The target is a peptidyl-prolyl cis-trans isomerase from Myxococcota, or possibly one domain of it.

Target sequence: MKVSAGHFVRIDCELRVSGGEIIESSSKTGPVEYKHGAGQILDALEARLVSMSVGDEKKGIIPAAEAFGAASAQPAMTIPRASFPSDAKLEVGGRFEAKSPQGAPLVLNVVSVDADTVTAKAVHPLADKDLEFRVKVLAIRPPPPPVPKSPTEELELTELTDAD

Starting binder sequence: SDEEESLEFKNFLISIMKFSLKVKFEESKKKGDSKKEIKKILEKFVKQFRDEFIFFFFGHPNGPKYIEEYLKEMDSFIKKILKENSQ

Backbone model:
């Protein structure tokens, strides 16, 4: 069985900045299970898993353009002004941080400030960076079979007559 | 615990996204965009922000589940916004 859309795939993985620090490793957190084609992992990594079989291992480089892209291309979000510290200087070009469970903060660059809201772009720590990956497929579970469209034409008549 | 902190951070990100979706909806409505156009704009924004969830939860045992929950919750929220403003 080979990895394809709709499969539930369990992987060991390691992701790092090319020539730099390890970002994530399954040796610390355990294997990851995802649904292929559901946008649950980085698209470029998912694309490199296509047609792999259980036990297969792959390593390589994901260029920045295929990974998290350019810092300038990050989407902007609108945040209530009340979510910022009351004494904060909210200015265009300002930078704010929110602590994350991984240790790497969510960093926000202010794009605009209105009376009640702040528009900010997330600074993606991996923007403009090539990524090195290593992945091994541990298990593949296929999607459930499709349900027949006309069950009344083939099945229900026989079930109604099985009582003795 | 690390599981509680991860859940709290996930919920924080979802809260920000819901607020951002409401603002984008109101902006698009003021411009006279159709319901179909508004839906497309909101769905594109949800997809663009997905990469933040992927980054912060990559390698986390519940990461793909949190991203699945994010996508489902945003889809439900968009449908709710569009339905409540339908007449």

All structures and binding effects described here are predicted by computation, and none has been measured in the laboratory.

## Mutant 1: D51->L

D51, in the binder's second helix, rests against the target's F68. Compared with the starting design, the D51->L mutant is predicted to bind tighter, and it becomes the incumbent, the best design so far.

L51 keeps the contact with F68, and an aromatic ring probably suits a nonpolar neighbour better than a carboxylate, which is costly to shield from water. Nearby, the binder's R50 gains hydrogen bonds to the target backbone at G39 and I41, while its I54 shifts from the target's Q40 and L42 toward F68.

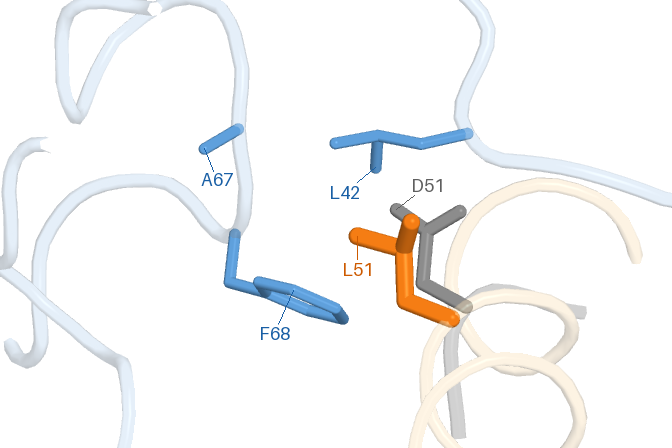
D51->L near the target's L42, A67 and F68, with the old side chain in gray, the new one in orange and target residues in blue. These views use one predicted model apiece and draw its polar contacts as dashes; only those that persist from model to model count as bonds in the text.

## Mutant 2: E52->H

The next binder residue, E52, only grazes the target's Q74, L106, A122 and H124. With E52->H, predicted binding improves, and the mutation is carried forward alongside L51.

H52 donates a hydrogen bond to the backbone of the target's A122 and lies against A122, V123 and H124. The likely advantage is that imidazole offers both a flat surface and a donor for a backbone carbonyl, whereas ionized glutamate offers neither.

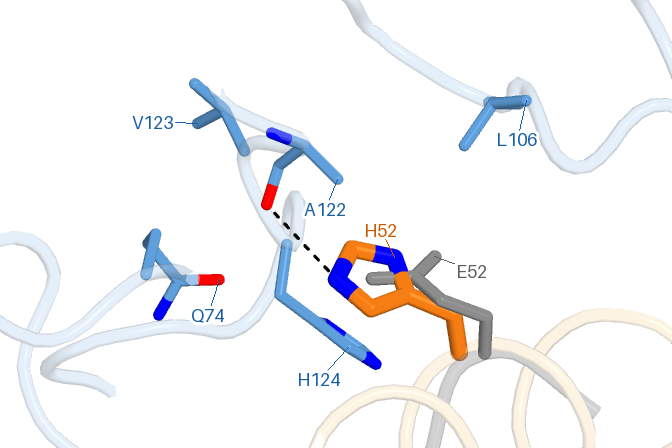
E52->H beside the target's A122, V123 and H124.

## Mutant 3: R50->K

The binder's R50 hydrogen-bonds to the target backbone at G39 and I41 and forms a salt bridge with the target's D43. After R50->K, the computed affinity is about the same, so the incumbent stays.

K50 retains the salt bridge and the bond to G39 but loses the bond to I41. The wider reach of arginine's guanidinium group apparently adds little here.

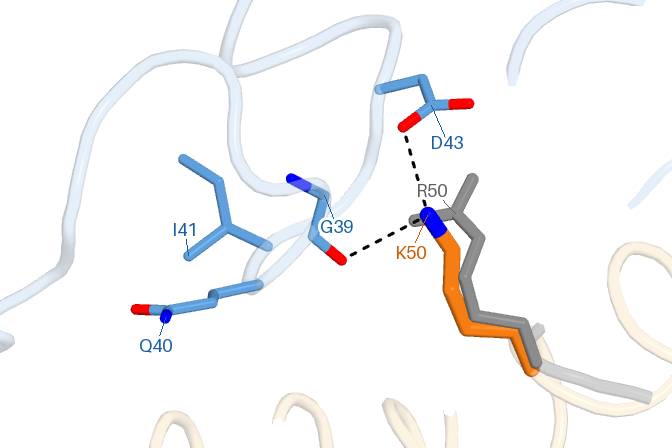
R50->K with the target's G39, I41 and D43.

## Mutant 4: E68->Q

E68, in the binder's third helix, makes only marginal contact with the target's Q40. In the presence of E68->Q, modelled binding appears unaffected, and E68 is retained.

Q68 settles against Q40 and hydrogen-bonds to it. Such a bond may merely replace those that both amides would otherwise make with water.

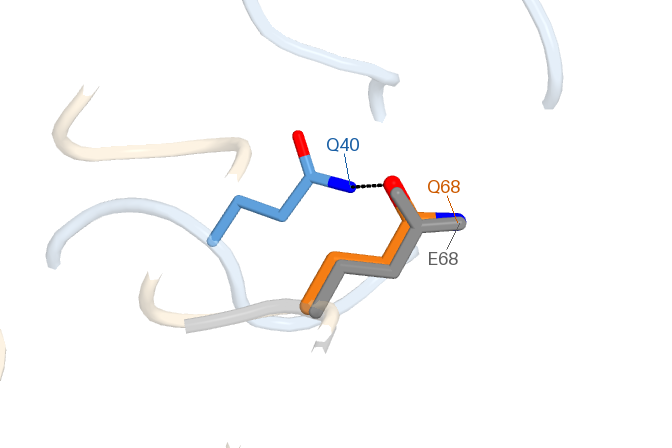
E68->Q next to the target's Q40.

## Mutant 5: R50->E

This mutation reverses the charge of the binder's R50, which pairs with the target's D43 and bonds to the backbone of G39 and I41. With R50->E, the predicted complex seems just as tightly bound, and the incumbent is unchanged.

E50 gives up these interactions and only brushes G39, but the binder's K47 now forms a salt bridge with D43, which may compensate. Taken with the lysine mutant, this suggests that position 50 needs neither arginine nor a positive charge.

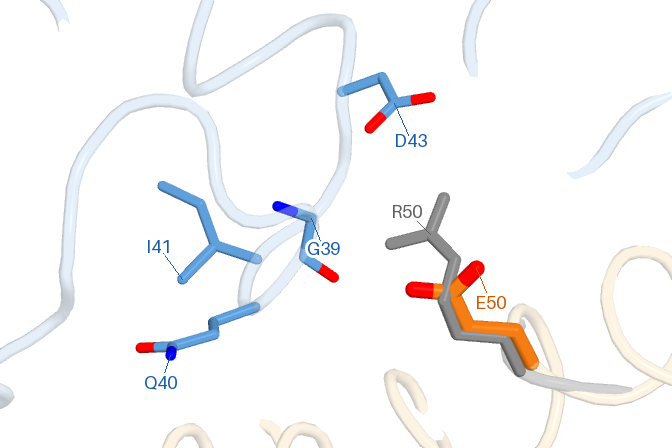
R50->E with the target's G39, I41 and D43.

## Mutant 6: S20->K

S20, in the binder's first helix, sits against the target's T78 and hydrogen-bonds to its backbone. Set against the incumbent, the S20->K mutant is predicted to bind far more weakly, and it is discarded.

The mutant cannot be placed reliably on the target, so its contacts are unknown. Plausibly, serine fits where the helix closely approaches the target's strand, and a long, charged lysine both crowds this junction and forfeits the hydroxyl's bond.

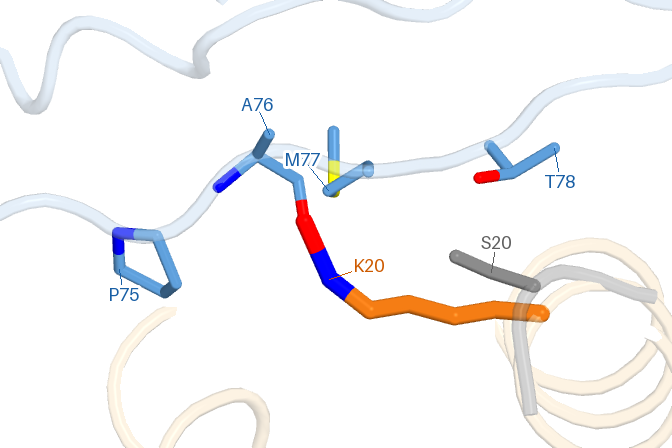
S20->K near the target's A76, M77 and T78.

## Mutant 7: F9->L

Earlier in the same helix, the binder's F9 lies across the target's K99, S100 and P101. Under F9->L, computed binding suffers greatly, and phenylalanine is kept.

L9 reaches only S100, and the binder also loses the contacts of E5 with the target's P101 and of S20 with T78. Hydrophobicity alone seems insufficient: the broad ring probably spans this stretch and steadies the helix in a way that the smaller leucine cannot.

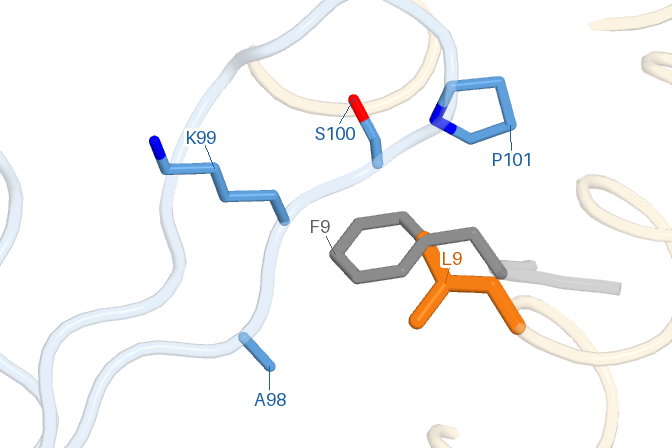
F9->L against the target's K99, S100 and P101.

## Mutant 8: F56->L and H60->D

F56, at the end of the binder's second helix, touches the target's S100, A104, P105 and L106, while H60, in the following loop, skims the target's Q102. After F56->L and H60->D together, the predicted affinity is higher, and both mutations enter the incumbent.

L56 keeps the contacts with A104, P105 and L106, and its backbone hydrogen-bonds to S100. D60 has only faint contact with the target's T29 and Q102. A smaller side chain at 56 may let the main chain seat better, but neither mutation is tested alone, so the gain belongs to the pair.

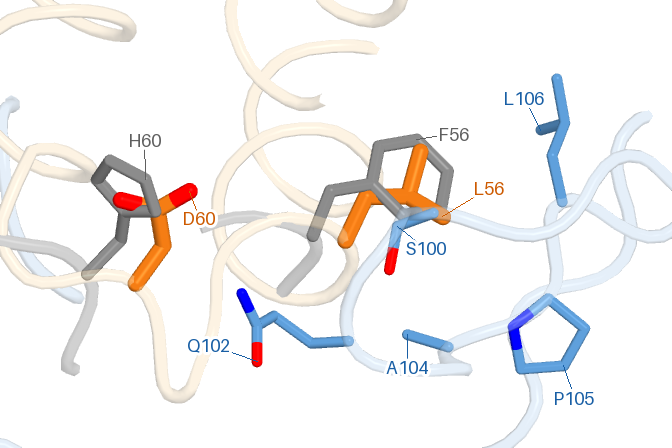
F56->L and H60->D with the target's S100, Q102, A104, P105 and L106.

## Mutant 9: G59->N

G59, in the same binder loop, hydrogen-bonds through its backbone to the target's E24. With G59->N present, binding is predicted to be essentially unaffected, and glycine stays.

N59 instead bonds to the target backbone at I23 and S25 and touches Q102, while the binder's I54 loses contact with the target's F68. The loop seems to have room for a side chain, but the gains and losses may cancel.

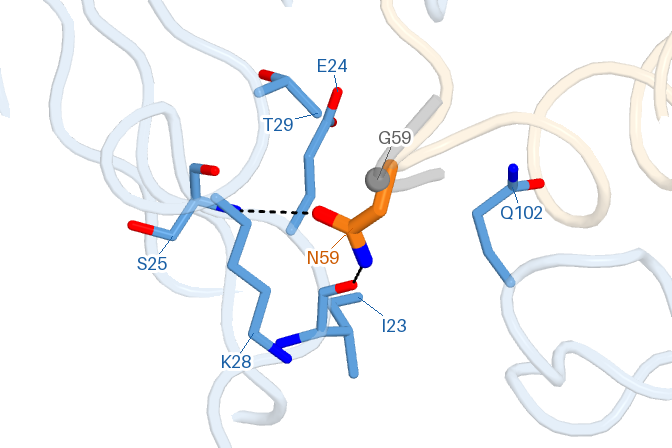
G59->N among the target's I23, E24, S25 and Q102.

## Mutant 10: F55->Y

F55, in the binder's second helix, nestles among the target's A104, P105, H124, P125 and L126. With F55->Y, the modelled complex seems as tightly bound as before, so the mutation is not adopted.

Y55 touches the same residues. The shared ring presumably does the work, and the added hydroxyl is accommodated without finding a hydrogen-bond partner on the target.

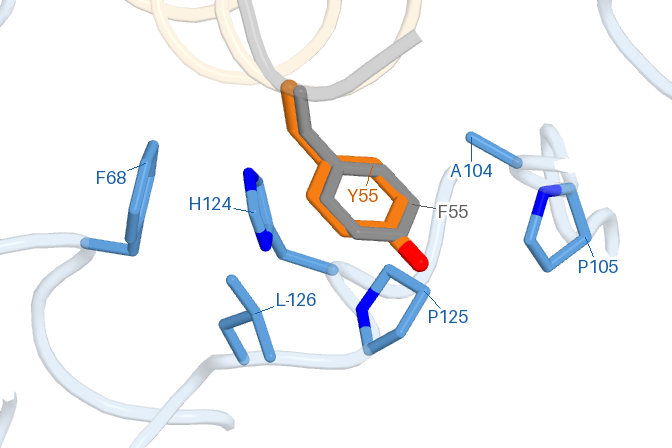
F55->Y with the target's A104, P105, H124, P125 and L126.

## Mutant 11: P64->V

P64, in the binder's third helix, meets the target's E33, Y34 and Q40. The P64->V mutant and the incumbent are predicted to bind about equally, and proline remains.

V64 holds on to Y34 and Q40 but leaves E33. A compact nonpolar side chain appears sufficient, with no evident need for proline's rigidity.

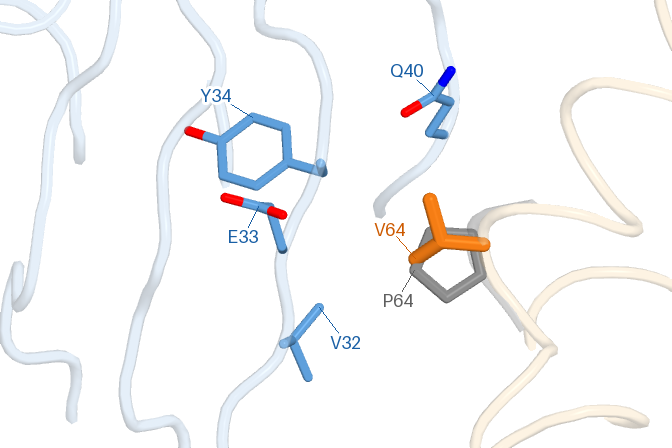
P64->V beside the target's E33, Y34 and Q40.

## Mutant 12: F58->S and G59->N

In the binder's loop, F58 contacts the target's L15, I23, E24 and F68, and the backbone of G59 bonds to E24. For F58->S with G59->N, computed binding is largely unaffected, and neither mutation is kept.

The ring's contacts disappear, but S58 and N59 both hydrogen-bond to the backbone of the target's I23, and the binder's F55 now touches I23 too. These interactions may offset the loss. Since G59->N alone is also neutral, F58 appears replaceable despite its extensive contacts, at least alongside N59.

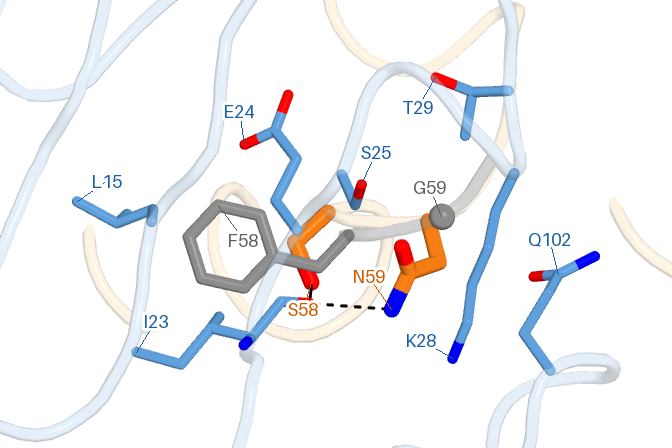
F58->S and G59->N near the target's L15, I23, E24 and Q102.

## Mutant 13: Q48->L

Q48, in the binder's second helix, leans on the target's P75. After Q48->L, the expected affinity is much the same, and the incumbent stands.

L48 makes the same contact and no new one. Glutamine's methylene groups may already supply all the nonpolar surface that this proline can use.

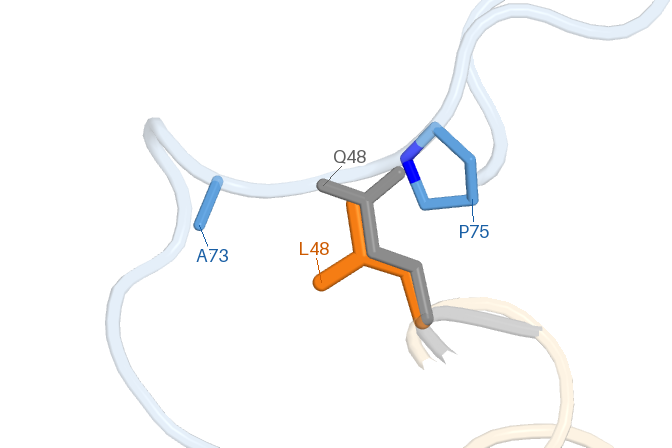
Q48->L near the target's A73 and P75.

## Mutant 14: D60->E

The binder's loop residue D60 lies just within reach of the target's T29 and Q102. In the presence of D60->E, predicted binding appears unchanged, and aspartate is retained.

E60 still only grazes Q102. Lengthening the side chain probably leaves its charge in solvent, where it has little influence on the interface.

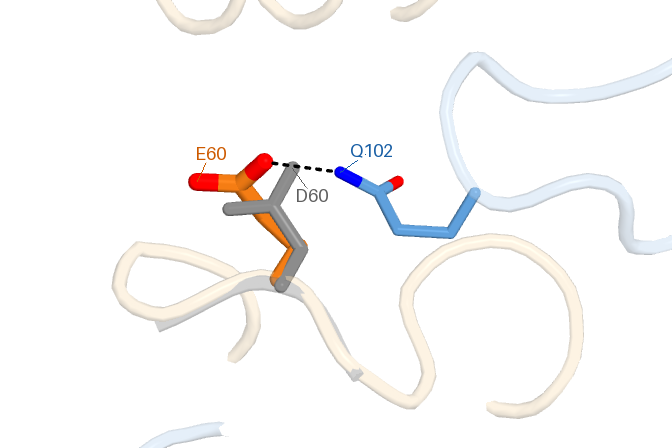
D60->E next to the target's Q102.

## Mutant 15: F55->Y and G59->N

The binder's F55 lies against the target's A104, P105 and H124 to L126, while G59 bonds to E24. With F55->Y and G59->N combined, the computed complex seems about as tightly bound, and the incumbent is kept.

Y55 preserves the ring's contacts, and N59 bonds to the target backbone at I23 and S25 and touches K28. The binder's D60 gains a hydrogen bond to the target's Q102, but its I16, I54 and P64 each lose contact elsewhere. The mutations, neutral separately, show no sign of cooperating.

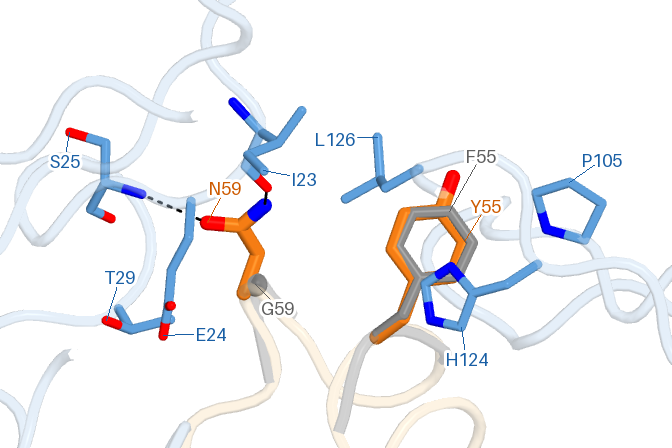
F55->Y and G59->N with the target's I23, E24, S25, P105, H124 and L126.

## Mutant 16: D60->N

This mutation removes the charge from the binder's D60, which is in slight contact with the target's T29 and Q102. Relative to the incumbent, the D60->N mutant is predicted to bind about the same, and it is not adopted.

N60 moves against Q102 and hydrogen-bonds to it. Aspartate, glutamate and asparagine all perform alike, suggesting that neither the charge nor this bond matters much.

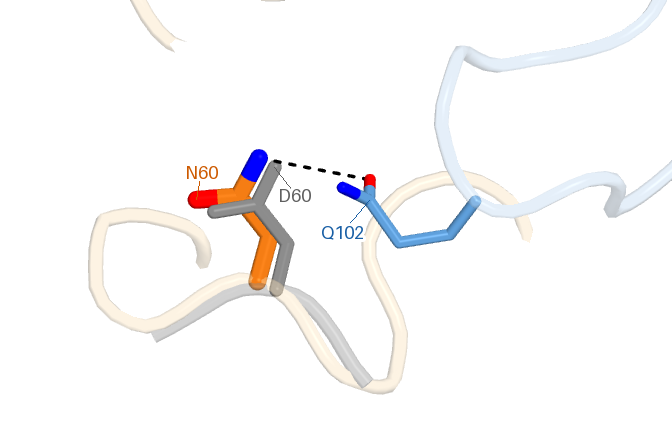
D60->N next to the target's Q102.

## What the target favors

The best design is mutant 8, which carries D51->L, E52->H, F56->L and H60->D. It is predicted to bind far better than the starting design, with a confidently modelled interface.

Final binder sequence: SDEEESLEFKNFLISIMKFSLKVKFEESKKKGDSKKEIKKILEKFVKQFRLHFIFLFFGDPNGPKYIEEYLKEMDSFIKKILKENSQ

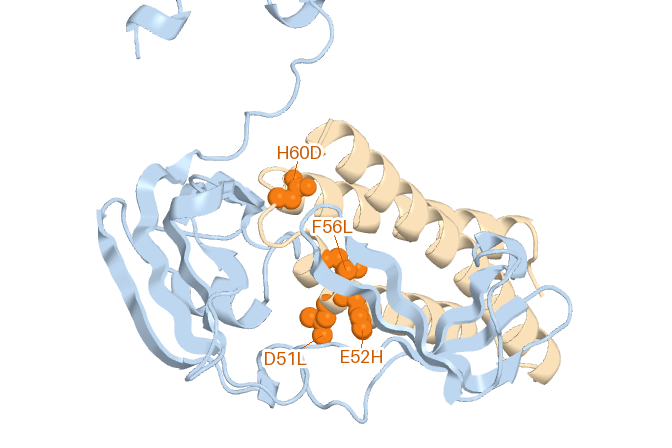
The final complex, with the target in pale blue, the binder in pale orange and side chains that differ from the start as orange spheres.

In the binder's first helix, the predictions favor a broad aromatic ring at position 9, over the target's A98 to P101, and a small hydrogen-bonding residue at 20, against the backbone of T78. Between them, the binder's I16, M17 and F19 cover the target's M77 to P80, although their importance is untested.

In the second helix, the predictions favor leucine over aspartate at 51, against the target's F68, and histidine over glutamate at 52, where it can bond to the backbone of A122. Either phenylalanine or tyrosine serves at 55. Leucine at 56, against the target's A104 to L106, is favored in combination with aspartate at 60.

Binder positions 48, 50, 58 to 60, 64 and 68 tolerate the substitutions tried, and extra hydrogen bonds there bring no predicted gain. The changes to avoid, by these predictions, are shrinking the ring at 9, placing a long, charged side chain at 20, and returning acidic residues to 51 and 52.